Biochemist: The target is the phage tail tape measure protein from an Anaerolineales bacterium.

Target sequence: MANQEVYMDIPALLTMAKNFDQRGQTLQRVAKTLEDLSNVLKGTAFMGLVGGMALARVIDFVRPFVERTAEKYVEISSDLTTSVRAYEAGDEQGATRFY

Starting minibinder: QRRREERMEDVERLEEAAEELQEVFEDSEKEVKDVRVYESDKEVGSPVFVAIVRRAYERWADGDEEKIKEALGAIVRKLTSLA

Predicted starting complex, target first:
Amino acid sequence: MANQEVYMDIPALLTMAKNFDQRGQTLQRVAKTLEDLSNVLKGTAFMGLVGGMALARVIDFVRPFVERTAEKYVEISSDLTTSVRAYEAGDEQGATRFY
Amino acid sequence: QRRREERMEDVERLEEAAEELQEVFEDSEKEVKDVRVYESDKEVGSPVFVAIVRRAYERWADGDEEKIKEALGAIVRKLTSLA
């Protein structure tokens, strides 16, 4: 057994990329749920409760952070995939730019 | 009635979303930490491979996951009290 074949190598990176893409999609669904809830709280469903409007403001403050995190996860996935493809296809040129 | 059912469904949706978000953050942390342990345990051979892994870690570490988790927990508790 060679230490190189313990191998958190190209397959591991592509698996990580897949996982981050899936997690990014999950976070987008969470962000959508937060958006929907904020709209409900602002509507007449809560009959103008002061607590409802305060909660909607907290949700609106948090939602952009969830959306940004989702985007970062997708970017991590894309970066991993692109970097692996560049390395595999012609590692001198792609590797030089990655540095 | 219909409006009340919609509110109850939204509470359940939020609770499920909060659980999914927590799982996402926990899985991401575990995966990133596993990659770091592997990297320190074994030289992966190529500086390019090490740089790719480090970039992914840096992007992940530059996040607000703990703040989001805390805030979402508070949102769930508050919504439950209103429902």

Structural biologist: All structures and binding outcomes here are predicted by a model rather than measured.

Biochemist: How does the binder fare with E20->F and E31->Q?

Structural biologist: E20 touches target T26; E31 contacts target M16, hydrogen-bonds to N19 and salt-bridges R23. The variant ranks far lower, with no reliable placement on the target. Losing the bridge may contribute, but neither change is isolated.

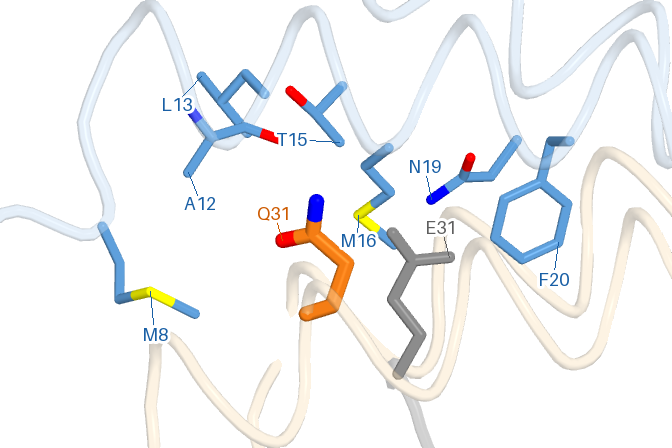
E31->Q overlaid on the earlier pose near target M16, N19 and F20, with the old side chain gray, the new orange and target residues blue. These views use one predicted model apiece and draw its polar contacts as dashes; only those that persist from model to model count as bonds in the text.

Biochemist: What about D41->R and A56->I?

Structural biologist: Loop residue D41 has no lasting contact, and A56 in helix 2 grazes target M16 and I76. This variant ranks far higher and becomes the template. R41 remains unengaged, while I56 packs against target I76, D79 and L80, and binder R55 gains a hydrogen bond to target S83. Isoleucine plausibly fills a hydrophobic gap, though the changes share the credit.

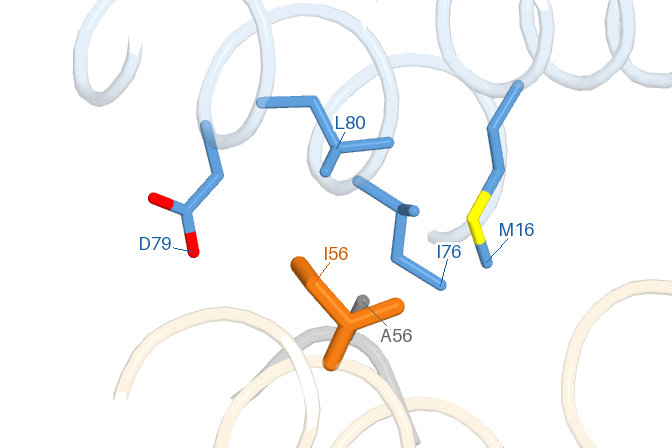
A56->I among target M16, I76, D79 and L80.

Biochemist: And K42->I with D64->T, in the binder's loops?

Structural biologist: K42 brushes target Y7; D64 rests on target F65 and salt-bridges R68. The pair is predicted to be strongly deleterious. I42 stays peripheral, and T64 keeps only the packing. Binder R55 and I56 also lose contacts, so the cause may not be local.

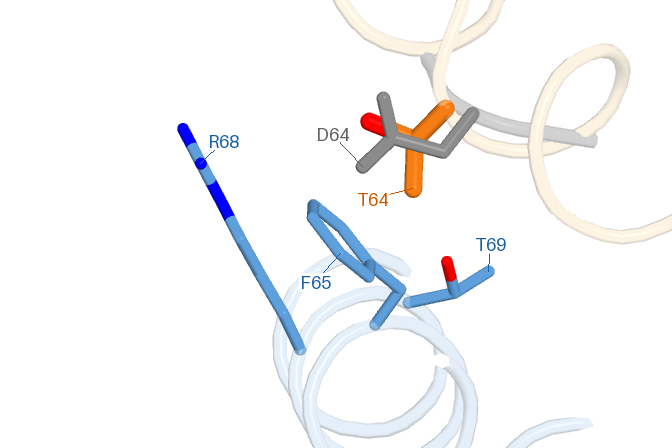
D64->T beside target F65, R68 and T69.

Biochemist: What do R13->K and R55->Y do?

Structural biologist: R13 in helix 1 lies against target L37; R55 in helix 2 salt-bridges target D79 and hydrogen-bonds to S83. The result is far inferior by the score. K13 only skims target T33. Y55 hydrogen-bonds to target D79, probably a poor substitute for a charge pair plus the serine bond.

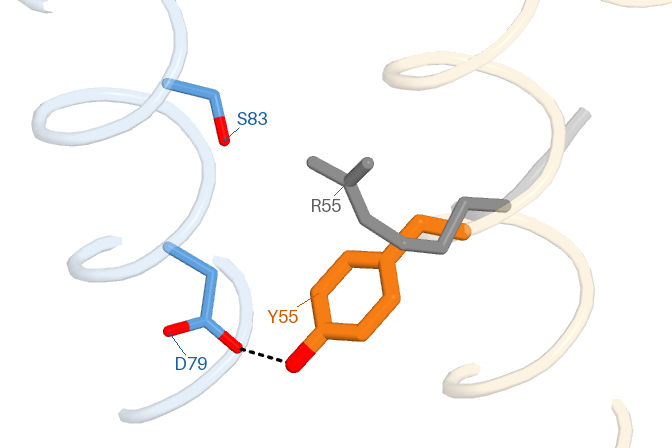
R55->Y facing target D79 and S83.

Biochemist: How about D64->Q with A71->K?

Structural biologist: D64 engages target F65 and R68, and A71 in helix 3 touches target V62. The combination is predicted to be neutral. K71 keeps that contact, while Q64 loses the salt bridge. That bridge seems dispensable, unless gains such as binder E20 pairing with target R29 compensate.

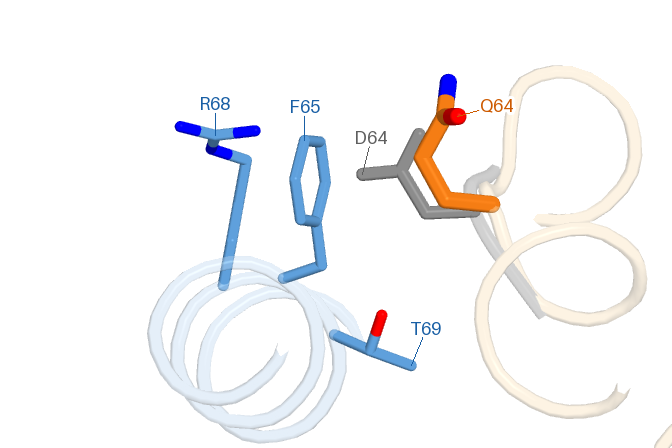
D64->Q near target F65, R68 and T69.

Biochemist: Suppose the binder takes L14->K and E65->H?

Structural biologist: L14 meets target L37. E65 in helix 3 contacts target T69, salt-bridges K72 and hydrogen-bonds to Y73. These changes are predicted to destabilize the complex greatly. H65 retains only the tyrosine, and K14 puts a charged residue against the leucine; either could be costly.

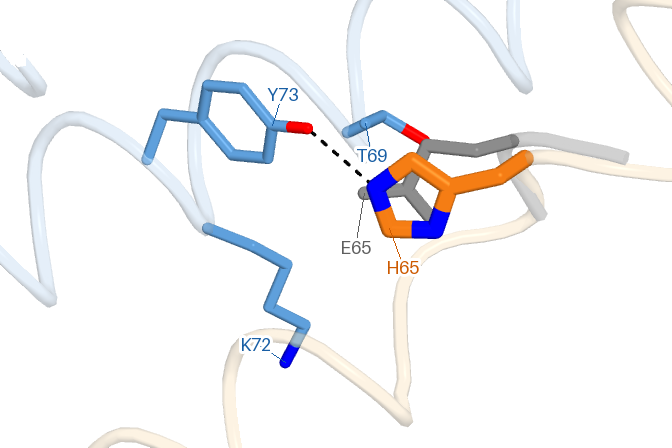
E65->H with target T69, K72 and Y73.

Biochemist: And I68->L with L79->R, both in helix 3?

Structural biologist: I68 sits against target F65 and V66, and L79 against target L55. The variant ranks far below the template. L68 merely grazes target V66 and T69, and R79 finds no steady partner. This hydrophobic surface likely depends on both shape and nonpolar character.

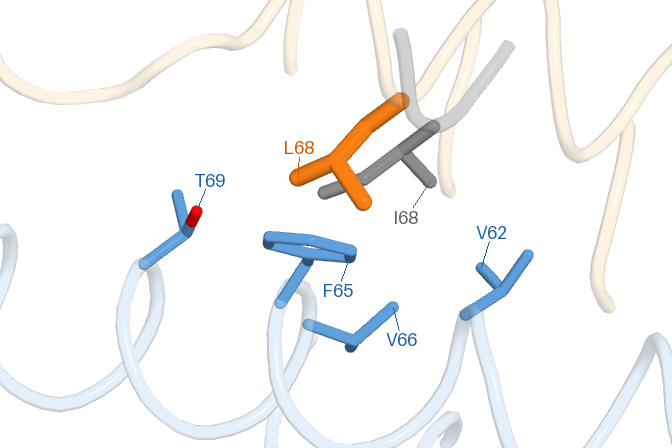
I68->L near target V62, F65, V66 and T69.

Biochemist: What happens with E20->R and D27->E in helix 1?

Structural biologist: E20 lies on target T26 and V30, while D27 hardly reaches target R23. The variant ranks lower. E27 now salt-bridges that arginine, but R20 keeps only the threonine, and binder R55 loses its bonds to target D79 and S83. Those losses may outweigh the new bridge.

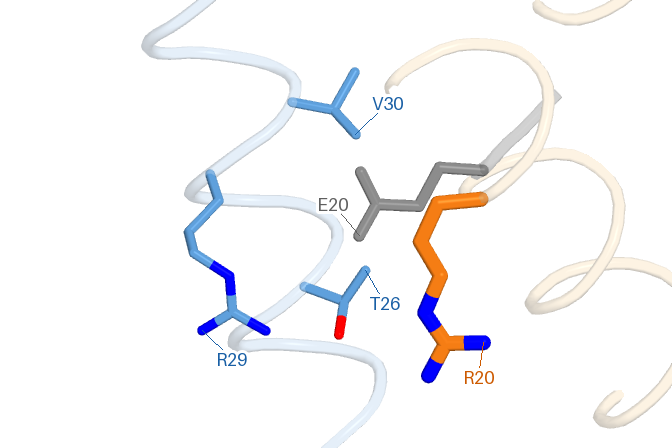
E20->R beside target T26, R29 and V30.

Biochemist: How do V48->I and R55->H compare?

Structural biologist: V48 in helix 2 touches target M8 and Y87; R55 bonds with target D79 and S83. By the score, this is far inferior. I48 keeps the same partners, but H55 manages only a hydrogen bond to the aspartate. Histidine, shorter and mostly uncharged, probably cannot replace arginine here.

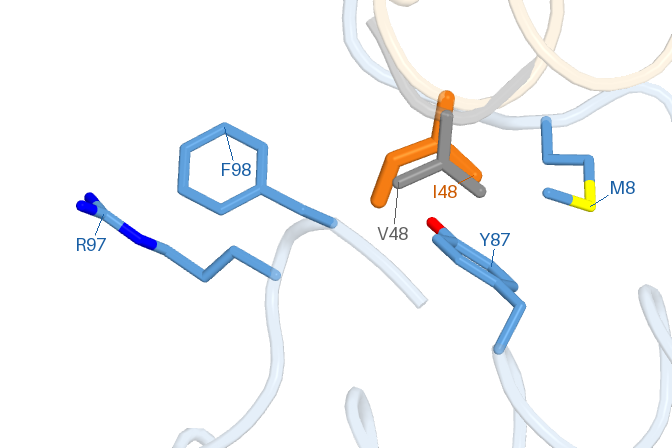
V48->I near target M8 and Y87.

Biochemist: What about L14->I with A71->L?

Structural biologist: L14 contacts target L37, and A71 target V62. The pair is predicted to be beneficial and joins the template. I14 keeps its partner, L71 spans target F61 and V62, and binder A17 gains packing against target V30 and T33. Broader hydrophobic coverage may explain it, though neither change is tested alone.

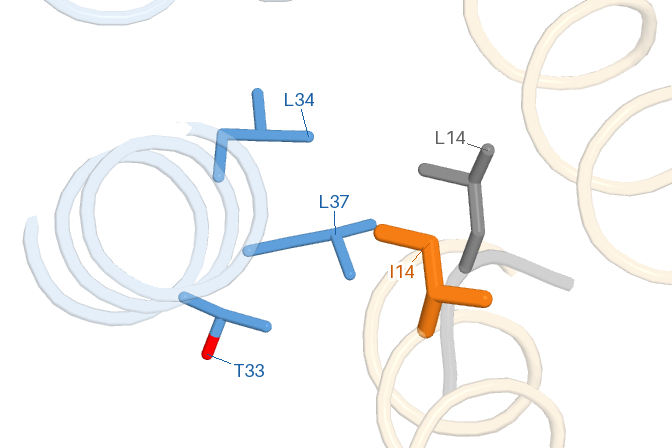
L14->I alongside target T33, L34 and L37.

Biochemist: And F49->L with R59->K in helix 2?

Structural biologist: F49 covers target M8, D9 and L13; R59 lies on target I76 and salt-bridges E75 and D79. The ranking is about the same. L49 shifts to target Y87, while K59 keeps the isoleucine contact and the aspartate bridge, suggesting that one bridge suffices.

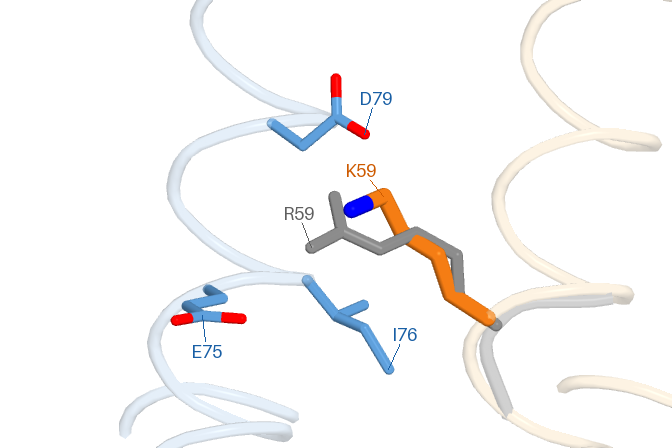
R59->K facing target E75, I76 and D79.

Biochemist: What follows from S46->W and K67->V?

Structural biologist: Loop residue S46 shares a backbone hydrogen bond with target Y7, and K67 leans on target F65. The changes are predicted to destabilize the complex markedly. W46 reaches target V6 and M8 but loses the bond, and V67 disengages. The added bulk may displace the loop.

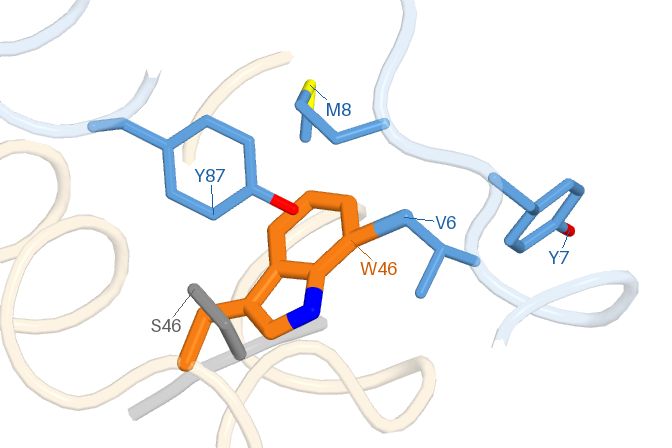
S46->W near target V6, Y7 and M8, with the old binder overlaid on the new pose.

Biochemist: How about E31->K and L71->Y?

Structural biologist: E31 engages target M16, N19 and R23; L71 covers target F61 and V62. The variant ranks far lower, and its pose is too uncertain to assign contacts. Lysine could repel the target arginine, and tyrosine might fit the hydrophobic patch poorly.

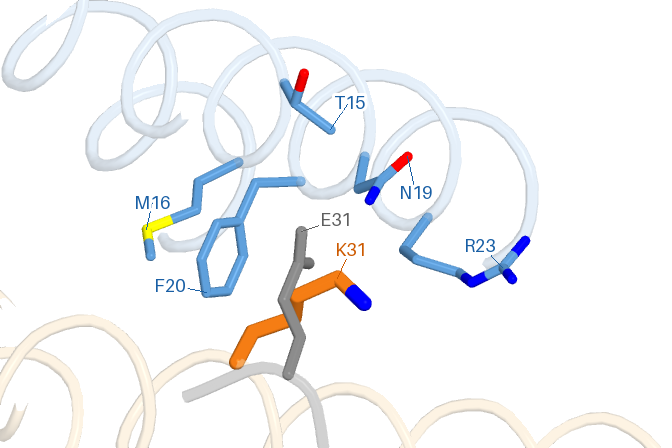
E31->K near target M16, N19 and R23.

Biochemist: What do V48->T and V53->I do in helix 2?

Structural biologist: In this template V48 contacts target Y87, E92 and T96, and V53 skims target L13. The predicted effect is neutral. T48 packs against target M8 and Y87, while I53 has no persistent contact. Both positions seem to tolerate similar branched side chains.

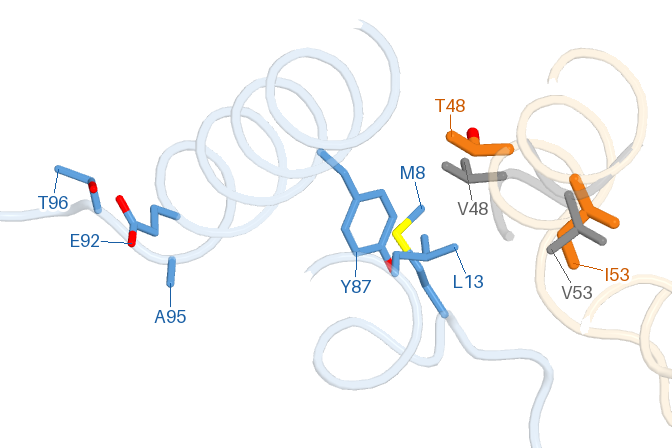
V48->T and V53->I with target M8, L13, Y87, E92 and T96.

Biochemist: And D10->E with R59->L?

Structural biologist: D10 in helix 1 touches target L37; R59 bridges target E75 and D79 across I76. The pair is predicted to be deleterious. E10 adds target V40, and L59 still packs but forms no salt bridge. Since lysine is tolerated, the lost positive charge is a likely cause.

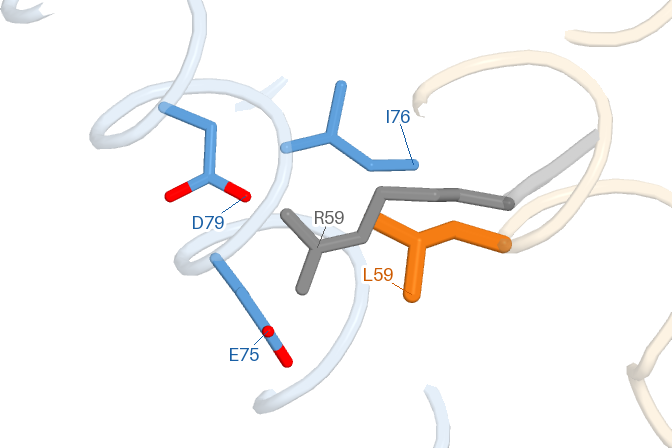
R59->L beside target E75, I76 and D79.

Biochemist: Suppose the binder takes R13->F and L79->D?

Structural biologist: R13 now salt-bridges target D36, and L79 nestles against target L37 and L55. The variant is far inferior by the score, with no dependable pose. Losing the bridge may hurt, as may again placing a charge beside target leucines.

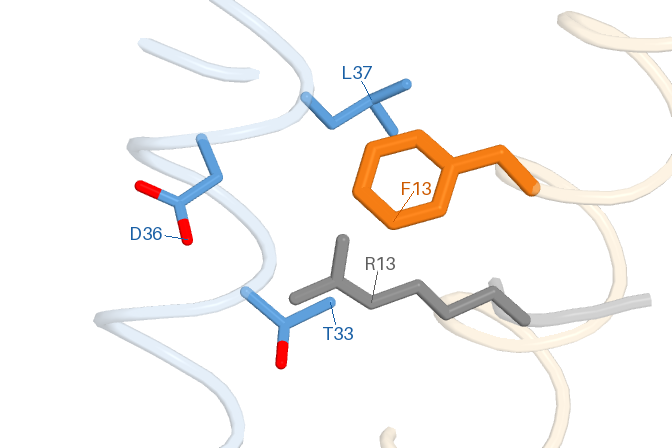
R13->F near target T33, D36 and L37.

Biochemist: What about V44->G and F49->Y?

Structural biologist: Loop residue V44 brushes target E5 and Y7; F49 covers target M8, D9 and L13. The variant ranks about level with the template, which is retained. G44 stays marginal, and Y49 keeps the ring's partners while adding target Y7, suggesting that either aromatic fits.

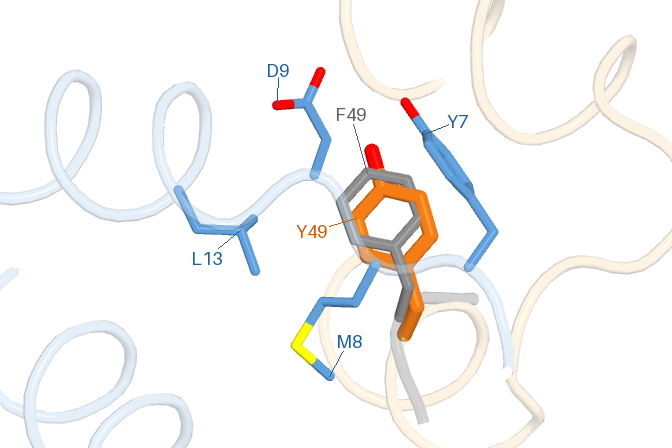
F49->Y among target Y7, M8, D9 and L13.

Biochemist: Which design ranks highest overall?

Structural biologist: The one carrying L14->I, D41->R, A56->I and A71->L. It ranks far above the start, with a confidently predicted interface.

Final sequence: QRRREERMEDVERIEEAAEELQEVFEDSEKEVKDVRVYESRKEVGSPVFVAIVRRIYERWADGDEEKIKELLGAIVRKLTSLA

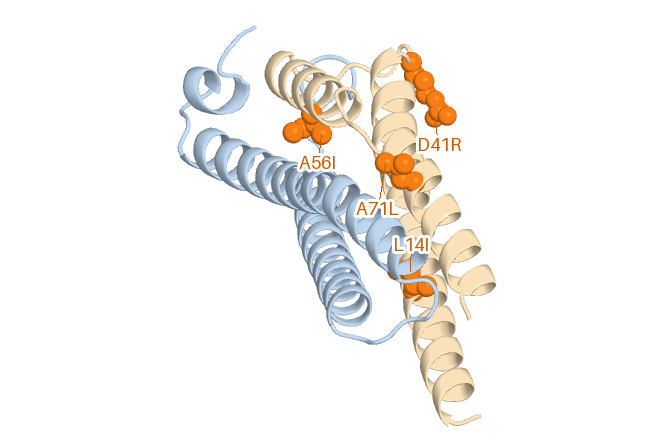
The final complex, with the target pale blue, the binder pale orange and the changed side chains as orange spheres.

Biochemist: So what does this target want from a binder?

Structural biologist: The predictions favor hydrophobic packing flanked by complementary charges, although paired changes leave individual contributions uncertain. Sizable aliphatic side chains suit binder position 56, against target I76 and L80, and position 71, against target F61 and V62. Binder I14, I68 and L79 extend that packing, as do the untested L21, V24, F25, I52 and I75.

The favored charges are acidic at binder 31 and 65, facing target R23 and K72, with arginine at 55 and arginine or lysine at 59 facing target D79. Binder S46 is best kept in backbone contact with target Y7, while binder 44, 48, 49 and 53 allow some variation.

The predictions disfavor charges at binder 14 or 79, a bulky ring at 46, and loss of those charge pairs. Even isoleucine to leucine at binder 68 calls for caution.